# Nanobody mutations against a Paenibacillus monooxygenase

The target is antibiotic biosynthesis monooxygenase from Paenibacillus.

Target sequence: MYIEMLTIVVQEGFAEQVAARFTAPAEVEKAEGFLDLSVMAKRPSKGEQEVIVMIRWSSEAHWKAWEVSEPHLEGHRRERERGKPPFVVSSKSAVYAVHATKGPAGAE

Starting nanobody, numbered sequentially along the chain: EVQLVESGGGQVETGGSLRLSCQASGSVKNIISLAWFRQRPGKEREFVATIFLAKGTVTYGSSVKGRFTISRDNAKSTVYLQMNSLKPEDTAVYYCYASLRTDDSWGQGTQVTVSS

Modelled complex:
């Protein structure tokens, strides 16, 4: 399993917009190996709020196939033309290989 | 699609008040939030205020908090910005902004000029 994490800092109050935009029907959930997408928000601080978008992939290969896919590249082109949303302060991404997972007690 | 039309701009003296209006039309049920941004001469657009339509939650930029009030009239798909205790530094073009799930929309802007 391979995890992509987007860290997005927004003006306070805009975490709902980030959540709405990333949970709207899109192309990423149609990609082979997509497992789920979660949007998490930190408590606001100093007029800003950190939001994490976590995307789970079956494998690094599935994530890499998405990265070079036409739907992904088209999304980047539209974003470049439009520019950053006015409420986004900063963003960065990171990817992680899952080394271990622990389930609830008594589960399989 | 959503179209936004601002009105209520004009010239006012320092300490005065103005009320801006923004009427939304089109696919208004898709709007998540309505906001005001402003652009001062030579500056980038900056956040003024927003109202989130589901919960009615409001937030303000630090420079206008306590002086400006955002409100809405859902029957007319209209958002308002009441601007009190105006200062020369509030002189700007004020833009209505709608955030949707996959996109956004901007109005054409209305000029507010605060004279000394």

Every structure and binding effect here is computed from a model of the interface, and none is measured.

## CDR2 and its neighbors

Binder Thr59 in CDR2 grazes target Glu12 and Gly13. In CDR3, Tyr97 hydrogen-bonds to target Arg21 and rests against Pro86 and Phe87, while Leu100 brushes Arg21. What does T59V/Y97F/L100M do to predicted affinity?

Prediction: It reduces it, so the starting design remains the reference. The model finds no reliable binding arrangement. Two hydroxyl groups disappear, including the one on Tyr97, but no single mutation can be blamed.

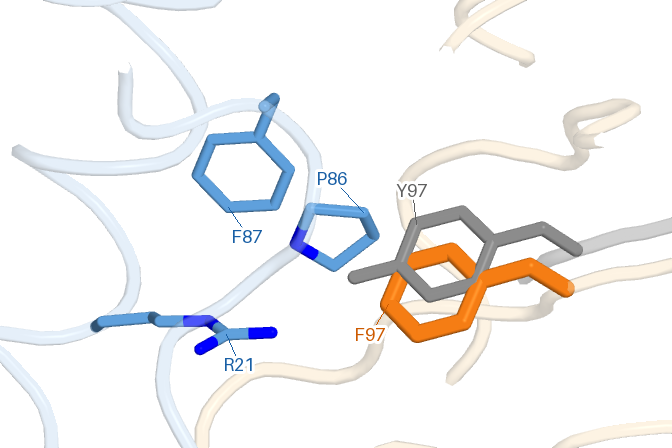
Y97F beside target Arg21, Pro86 and Phe87, with the old side chain gray, the new one orange and target residues blue. Here and below, any dashes link polar atoms that lie close in one sampled model; the description keeps to bonds found in a majority of the models.

Binder Ile32 in CDR1 lies against target Gln17 and Ala20, and Thr59 and Tyr97 sit as before. Suppose someone swapped in I32D/T59R/Y97S. Would that be an upgrade?

Prediction: No, a downgrade, with no convincing placement on the target. Charging a nonpolar contact and removing an aromatic ring are both plausible costs.

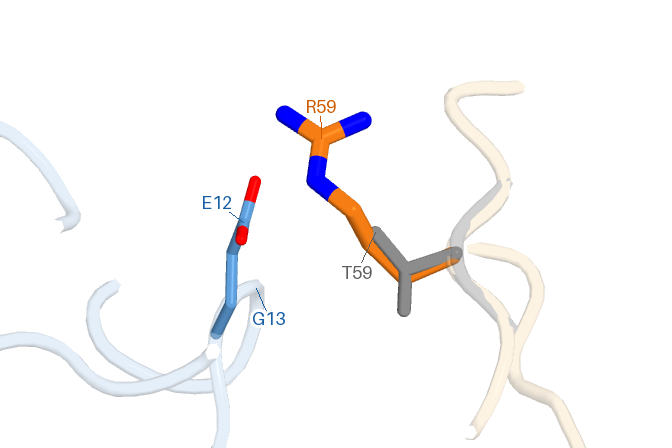
T59R near target Glu12 and Gly13, with the variant overlaid on the earlier pose.

In CDR2, binder Thr50 touches target Phe14, and Lys55 forms a salt bridge with Glu16. Asp103 in CDR3 pairs with target Arg82 and hydrogen-bonds through its backbone to Arg21. Would T50F/K55V/D103E loosen the modelled grip?

Prediction: Yes, it loosens, and the pose becomes uncertain. Valine cannot form the salt bridge, and phenylalanine may crowd target Phe14, though these effects cannot be separated.

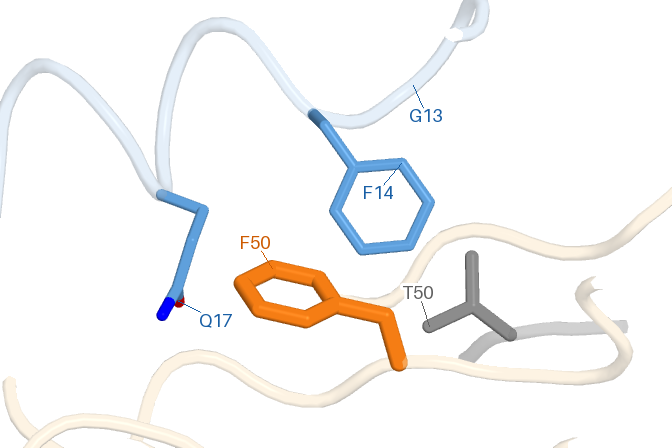
T50F beside target Gly13, Phe14 and Gln17.

## Around CDR1 and the target helix

Binder Ile32 meets the target helix at Gln17 and Ala20. What is the expected binding outcome of I32V alone?

Prediction: Probably improved binding, and this variant becomes the reference. Valine keeps both contacts with one less carbon. Binder Thr50 now also reaches target Gly13, and the Leu100 backbone hydrogen-bonds to Gln17, suggesting that the smaller side chain lets the loops settle closer.

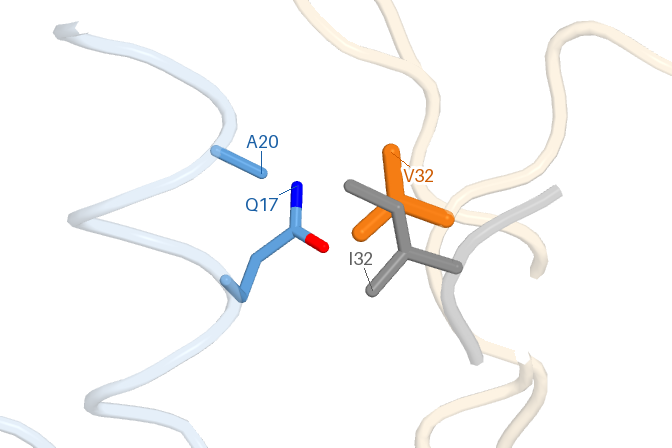
I32V beside target Gln17 and Ala20.

Binder Thr50 now lies against target Gly13 and Phe14, while Ser99 in CDR3 hydrogen-bonds to Gln17 and Arg21. How does T50E/S99T affect predicted affinity?

Prediction: It reduces it sharply, leaving no dependable pose. A carboxylate beside target Phe14 may be poorly compensated, or threonine's extra methyl may disturb the hydrogen bonds.

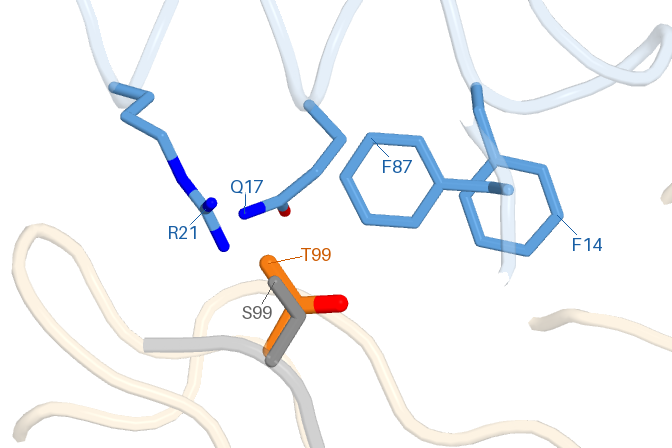
S99T among target Phe14, Gln17, Arg21 and Phe87, with the variant overlaid on the earlier pose.

Binder Asn30 in CDR1 has no lasting contact with the target. Would swapping in N30R be an upgrade?

Prediction: No, a downgrade. Arginine finds no steady partner either, and the bond from the binder's Leu100 backbone to target Gln17 disappears. Local contacts do not explain this, so the effect may be indirect.

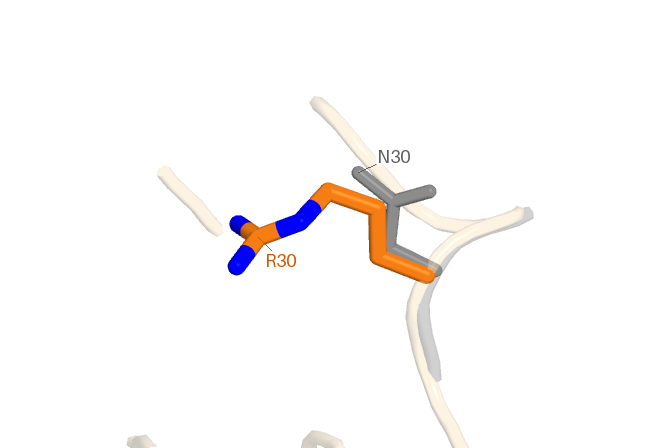
N30R, with the old binder overlaid on the new pose and no target residue close enough to draw.

## Along CDR3

Binder Thr102 only skims target Arg82, and Asp104 only skims Pro86. If T102Y/D104W were made, would the modelled grip loosen?

Prediction: No, it tightens, and both mutations enter the reference. Tyr102 leans on target Arg21. Trp104 covers Arg82, Lys84, Pro85 and Pro86 and makes a backbone hydrogen bond to Arg82, while binder Phe37 loses touch with Pro86. The rings probably help by burying more surface, but the credit belongs to the pair.

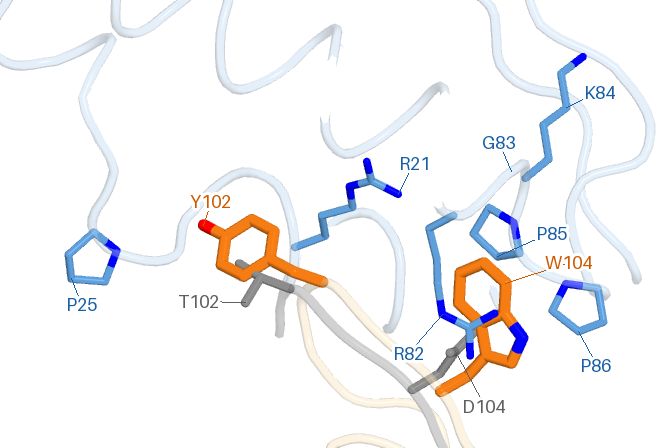
T102Y/D104W beside target Arg21, Pro25 and the stretch from Arg82 to Pro86.

Binder Tyr97 rests on the target loop at Pro86 and Phe87. What binding outcome is expected from Y97R?

Prediction: Probably much diminished binding, with no credible pose. As the only mutation, it shows that arginine is a poor substitute here, likely because a flexible, charged side chain does not suit this nonpolar patch.

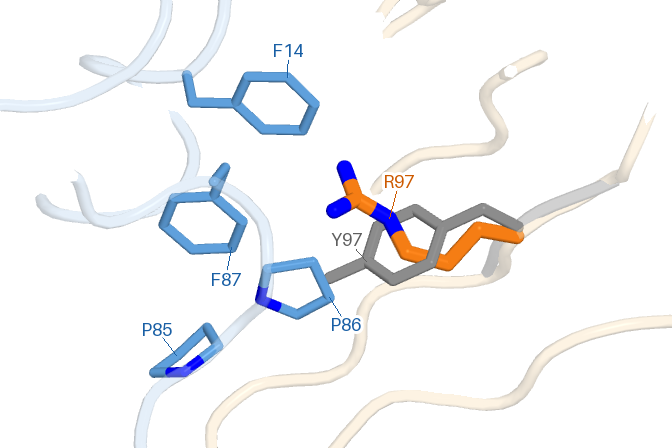
Y97R near target Phe14, Pro85, Pro86 and Phe87, with the variant overlaid on the earlier pose.

Tyr97 keeps those contacts in the reference, and binder Leu100 hydrogen-bonds through its backbone to target Gln17. What does Y97R/L100K do to predicted affinity?

Prediction: It reduces it greatly, again without a settled pose. Y97R alone does similar damage, so we learn only that lysine does not rescue it.

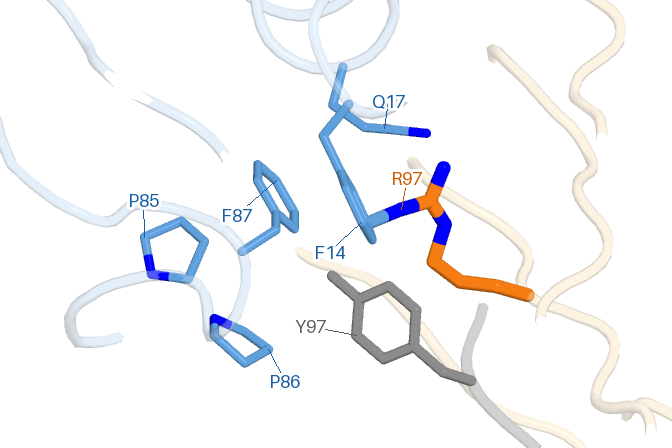
Y97R near target Phe14, Gln17, Pro85, Pro86 and Phe87.

Binder Arg101 lies against target Ala24. Suppose someone swapped in R101W. Would that be an upgrade?

Prediction: No, a downgrade. Tryptophan touches target Ala20, Arg21 and Ala24, yet the binder's Leu100 backbone loses its bond to Gln17. The bulky ring may gain surface at the cost of shifting the loop.

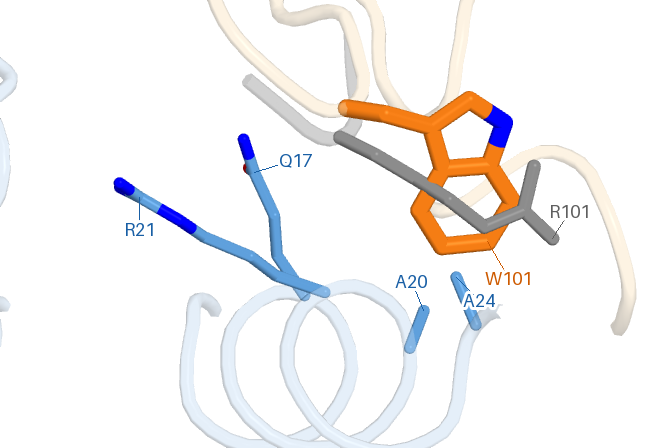
R101W beside target Gln17, Ala20, Arg21 and Ala24.

Starting again from binder Arg101 against target Ala24, would R101V loosen the modelled grip?

Prediction: No, it tightens, making this the new reference. Valine sits against target Arg21 instead. A compact, uncharged side chain plausibly fits this helix without tryptophan's bulk or a positive charge near Arg21.

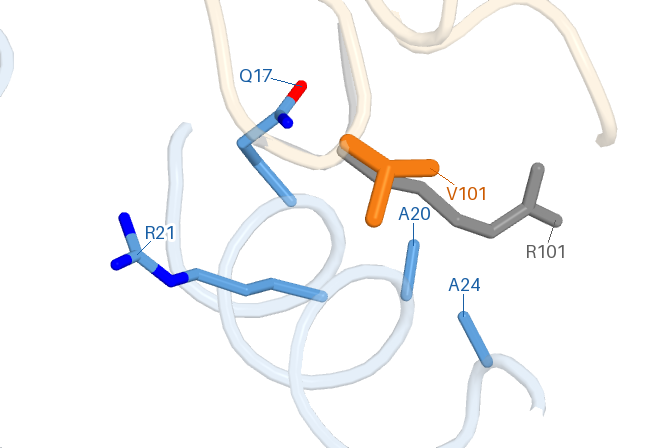
R101V beside target Gln17, Ala20, Arg21 and Ala24.

## Across the three binding loops

Binder Ser33 in CDR1 hydrogen-bonds to target Gln17, and Phe52 in CDR2 touches Glu16. Trp104 spans target Arg82 to Pro86, with a backbone bond to Arg82. What is the expected binding outcome of S33N/F52L/W104D?

Prediction: Probably improved binding, and all three changes are carried forward. Asn33 hydrogen-bonds to the target's Gly13 backbone and touches Phe14, Leu52 stays against Glu16, and the restored Asp104 just brushes Pro86.

Binder Phe37 regains target Pro86, and Tyr102 gains a backbone bond to Arg82. Meanwhile, Phe37 and Tyr97 leave target Phe14, and Asp103 loses its salt bridge to Arg82. Asparagine's longer reach may help, but no mutation is isolated. Tryptophan at 104 appears dispensable in this setting.

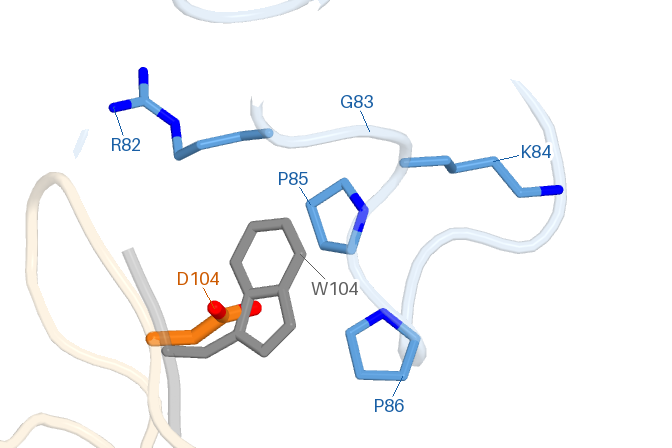
W104D beside the target stretch from Arg82 to Pro86.

In CDR1, binder Val32 touches target Gln17 and Ala35 grazes Phe14. Val101 lies against target Ala20 and Arg21, with a backbone bond to Arg21. What does V32W/A35F/V101Q do to predicted affinity?

Prediction: It reduces it severely, and the model cannot place the binder with confidence. All three side chains grow, so crowding is a reasonable guess.

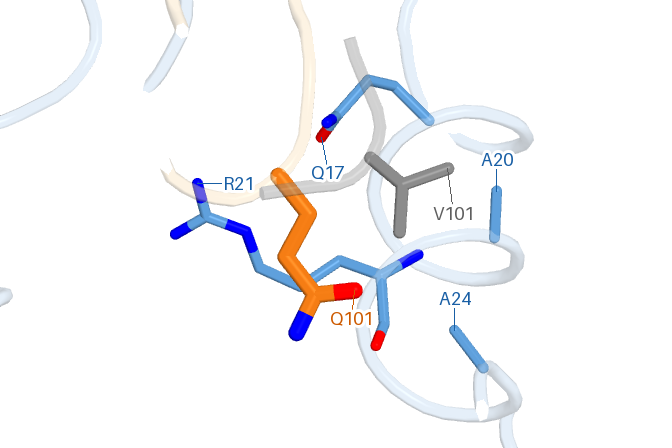
V101Q near target Gln17, Ala20, Arg21 and Ala24, with the variant overlaid on the earlier pose.

Binder Asn30 has no steady partner, Leu52 touches target Glu16, and Tyr102 rests on Ala24 while its backbone bonds to Arg82. Would N30S/L52N/Y102I be an upgrade?

Prediction: No, a downgrade. Ser30 stays clear of the target, and Asn52 hardly reaches Glu16. Ile102 touches Arg82 but lacks both the backbone bond and the Ala24 contact. Poorer packing at 52, 102 or both may be responsible.

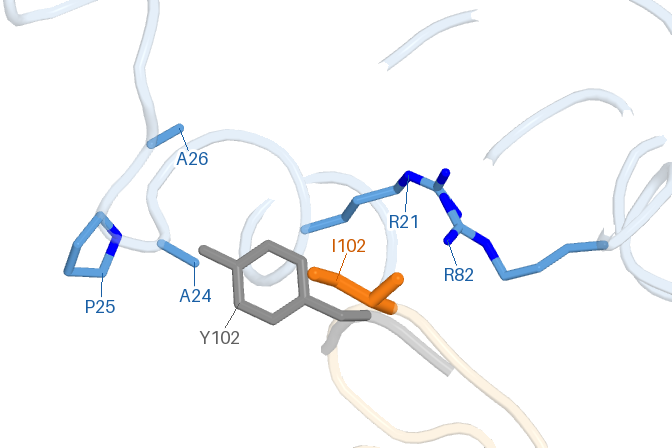
Y102I among target Arg21, Ala24, Pro25, Ala26 and Arg82.

Binder Val32 sits against target Gln17. If V32F were made, would the modelled grip loosen?

Prediction: Yes, it loosens, although phenylalanine reaches target Glu16, Gln17 and Ala20. The ring may hold CDR1 away from its best fit on the helix.

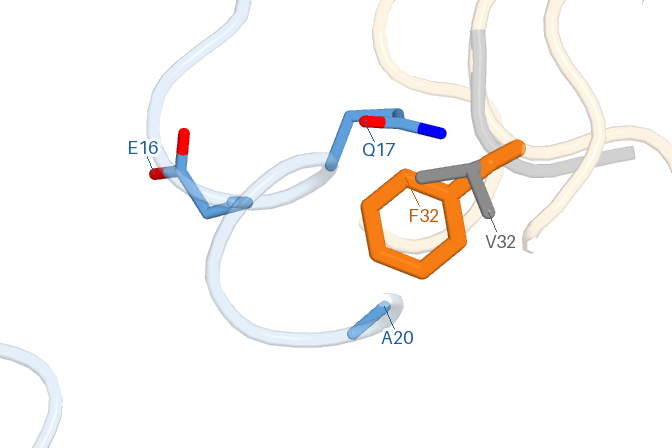
V32F beside target Glu16, Gln17 and Ala20.

With binder Val32 still against target Gln17, what binding outcome is expected from V32Y?

Prediction: Probably diminished binding. Tyrosine rests on target Ala20 instead, and binder Ser99 loses its hydrogen bond to Gln17. Together with the isoleucine and phenylalanine results, this suggests limited room at position 32.

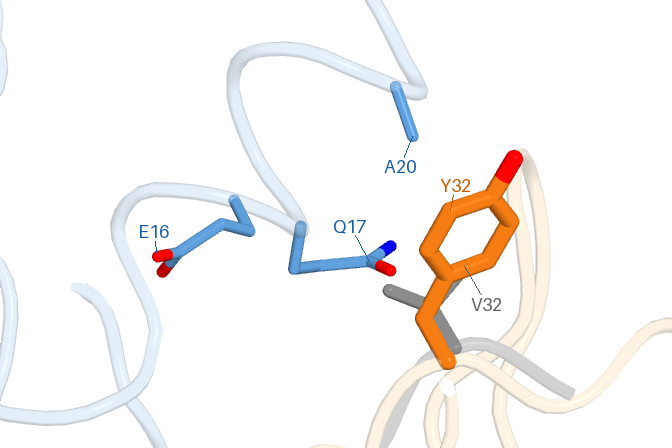
V32Y beside target Glu16, Gln17 and Ala20.

Binder Tyr97 rests on target Pro86 and Phe87, and the Leu100 backbone bonds to Gln17. Val101 touches target Ala20 and Arg21, with a backbone bond to the latter. What does Y97F/L100V/V101S do to predicted affinity?

Prediction: It reduces it. Phe97 keeps the loop contacts, but Val100 only grazes target Gln17 and Arg21, and Ser101 retains just the backbone bond. New contacts from binder Val32 to target Glu16 and from Phe37 to Phe14 do not compensate. The losses at 100 and 101 are plausible causes, though neither is tested alone.

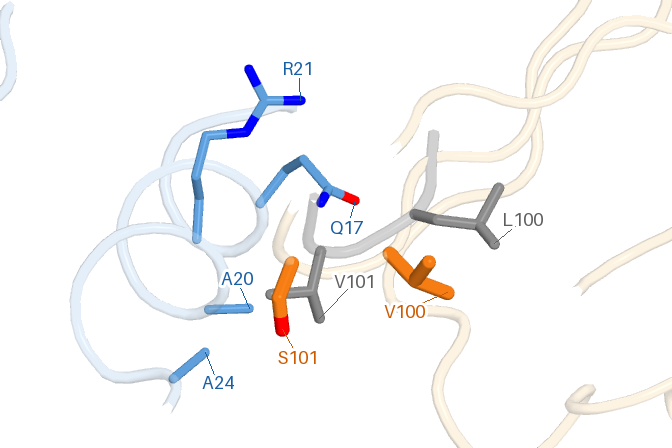
L100V/V101S beside target Gln17, Ala20, Arg21 and Ala24.

## The whole interface

The best design carries I32V/S33N/F52L/R101V/T102Y. It has a confidently modelled interface and is predicted to bind far better than the starting nanobody.

Final sequence: EVQLVESGGGQVETGGSLRLSCQASGSVKNIVNLAWFRQRPGKEREFVATILLAKGTVTYGSSVKGRFTISRDNAKSTVYLQMNSLKPEDTAVYYCYASLVYDDSWGQGTQVTVSS

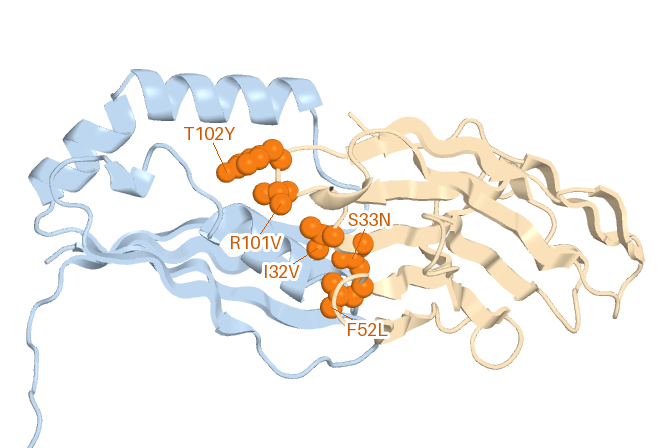
The final complex, with the target pale blue, the binder pale orange and side chains that differ from the start shown as orange spheres.

Along the target helix and the adjoining loop, from Gln17 to Ala24, the predictions favor compact nonpolar side chains at binder positions 32 and 101. Valine at each is supported by a single mutation. Ser99 and the Leu100 backbone hydrogen-bond to target Gln17, and several variants with weaker predicted binding lose one of these bonds.

At target Pro86 and Phe87, the predictions favor an aromatic residue at binder position 97, with framework Phe37 and Trp106 also covering Pro86. The target stretch from Gln11 to Glu16 is met by binder Asn33, Phe47, Thr50, Leu52 and Thr59, while Tyr102 bridges Ala24 and Arg82. The evidence for Asn33, Leu52 and Tyr102 comes only from combined mutations.

The predictions disfavor arginine at binder positions 30 and 97, aromatic rings at 32 and tryptophan at 101. On this target, they favor a close fit that preserves the hydrogen bonds to Gln17 over simply touching more residues.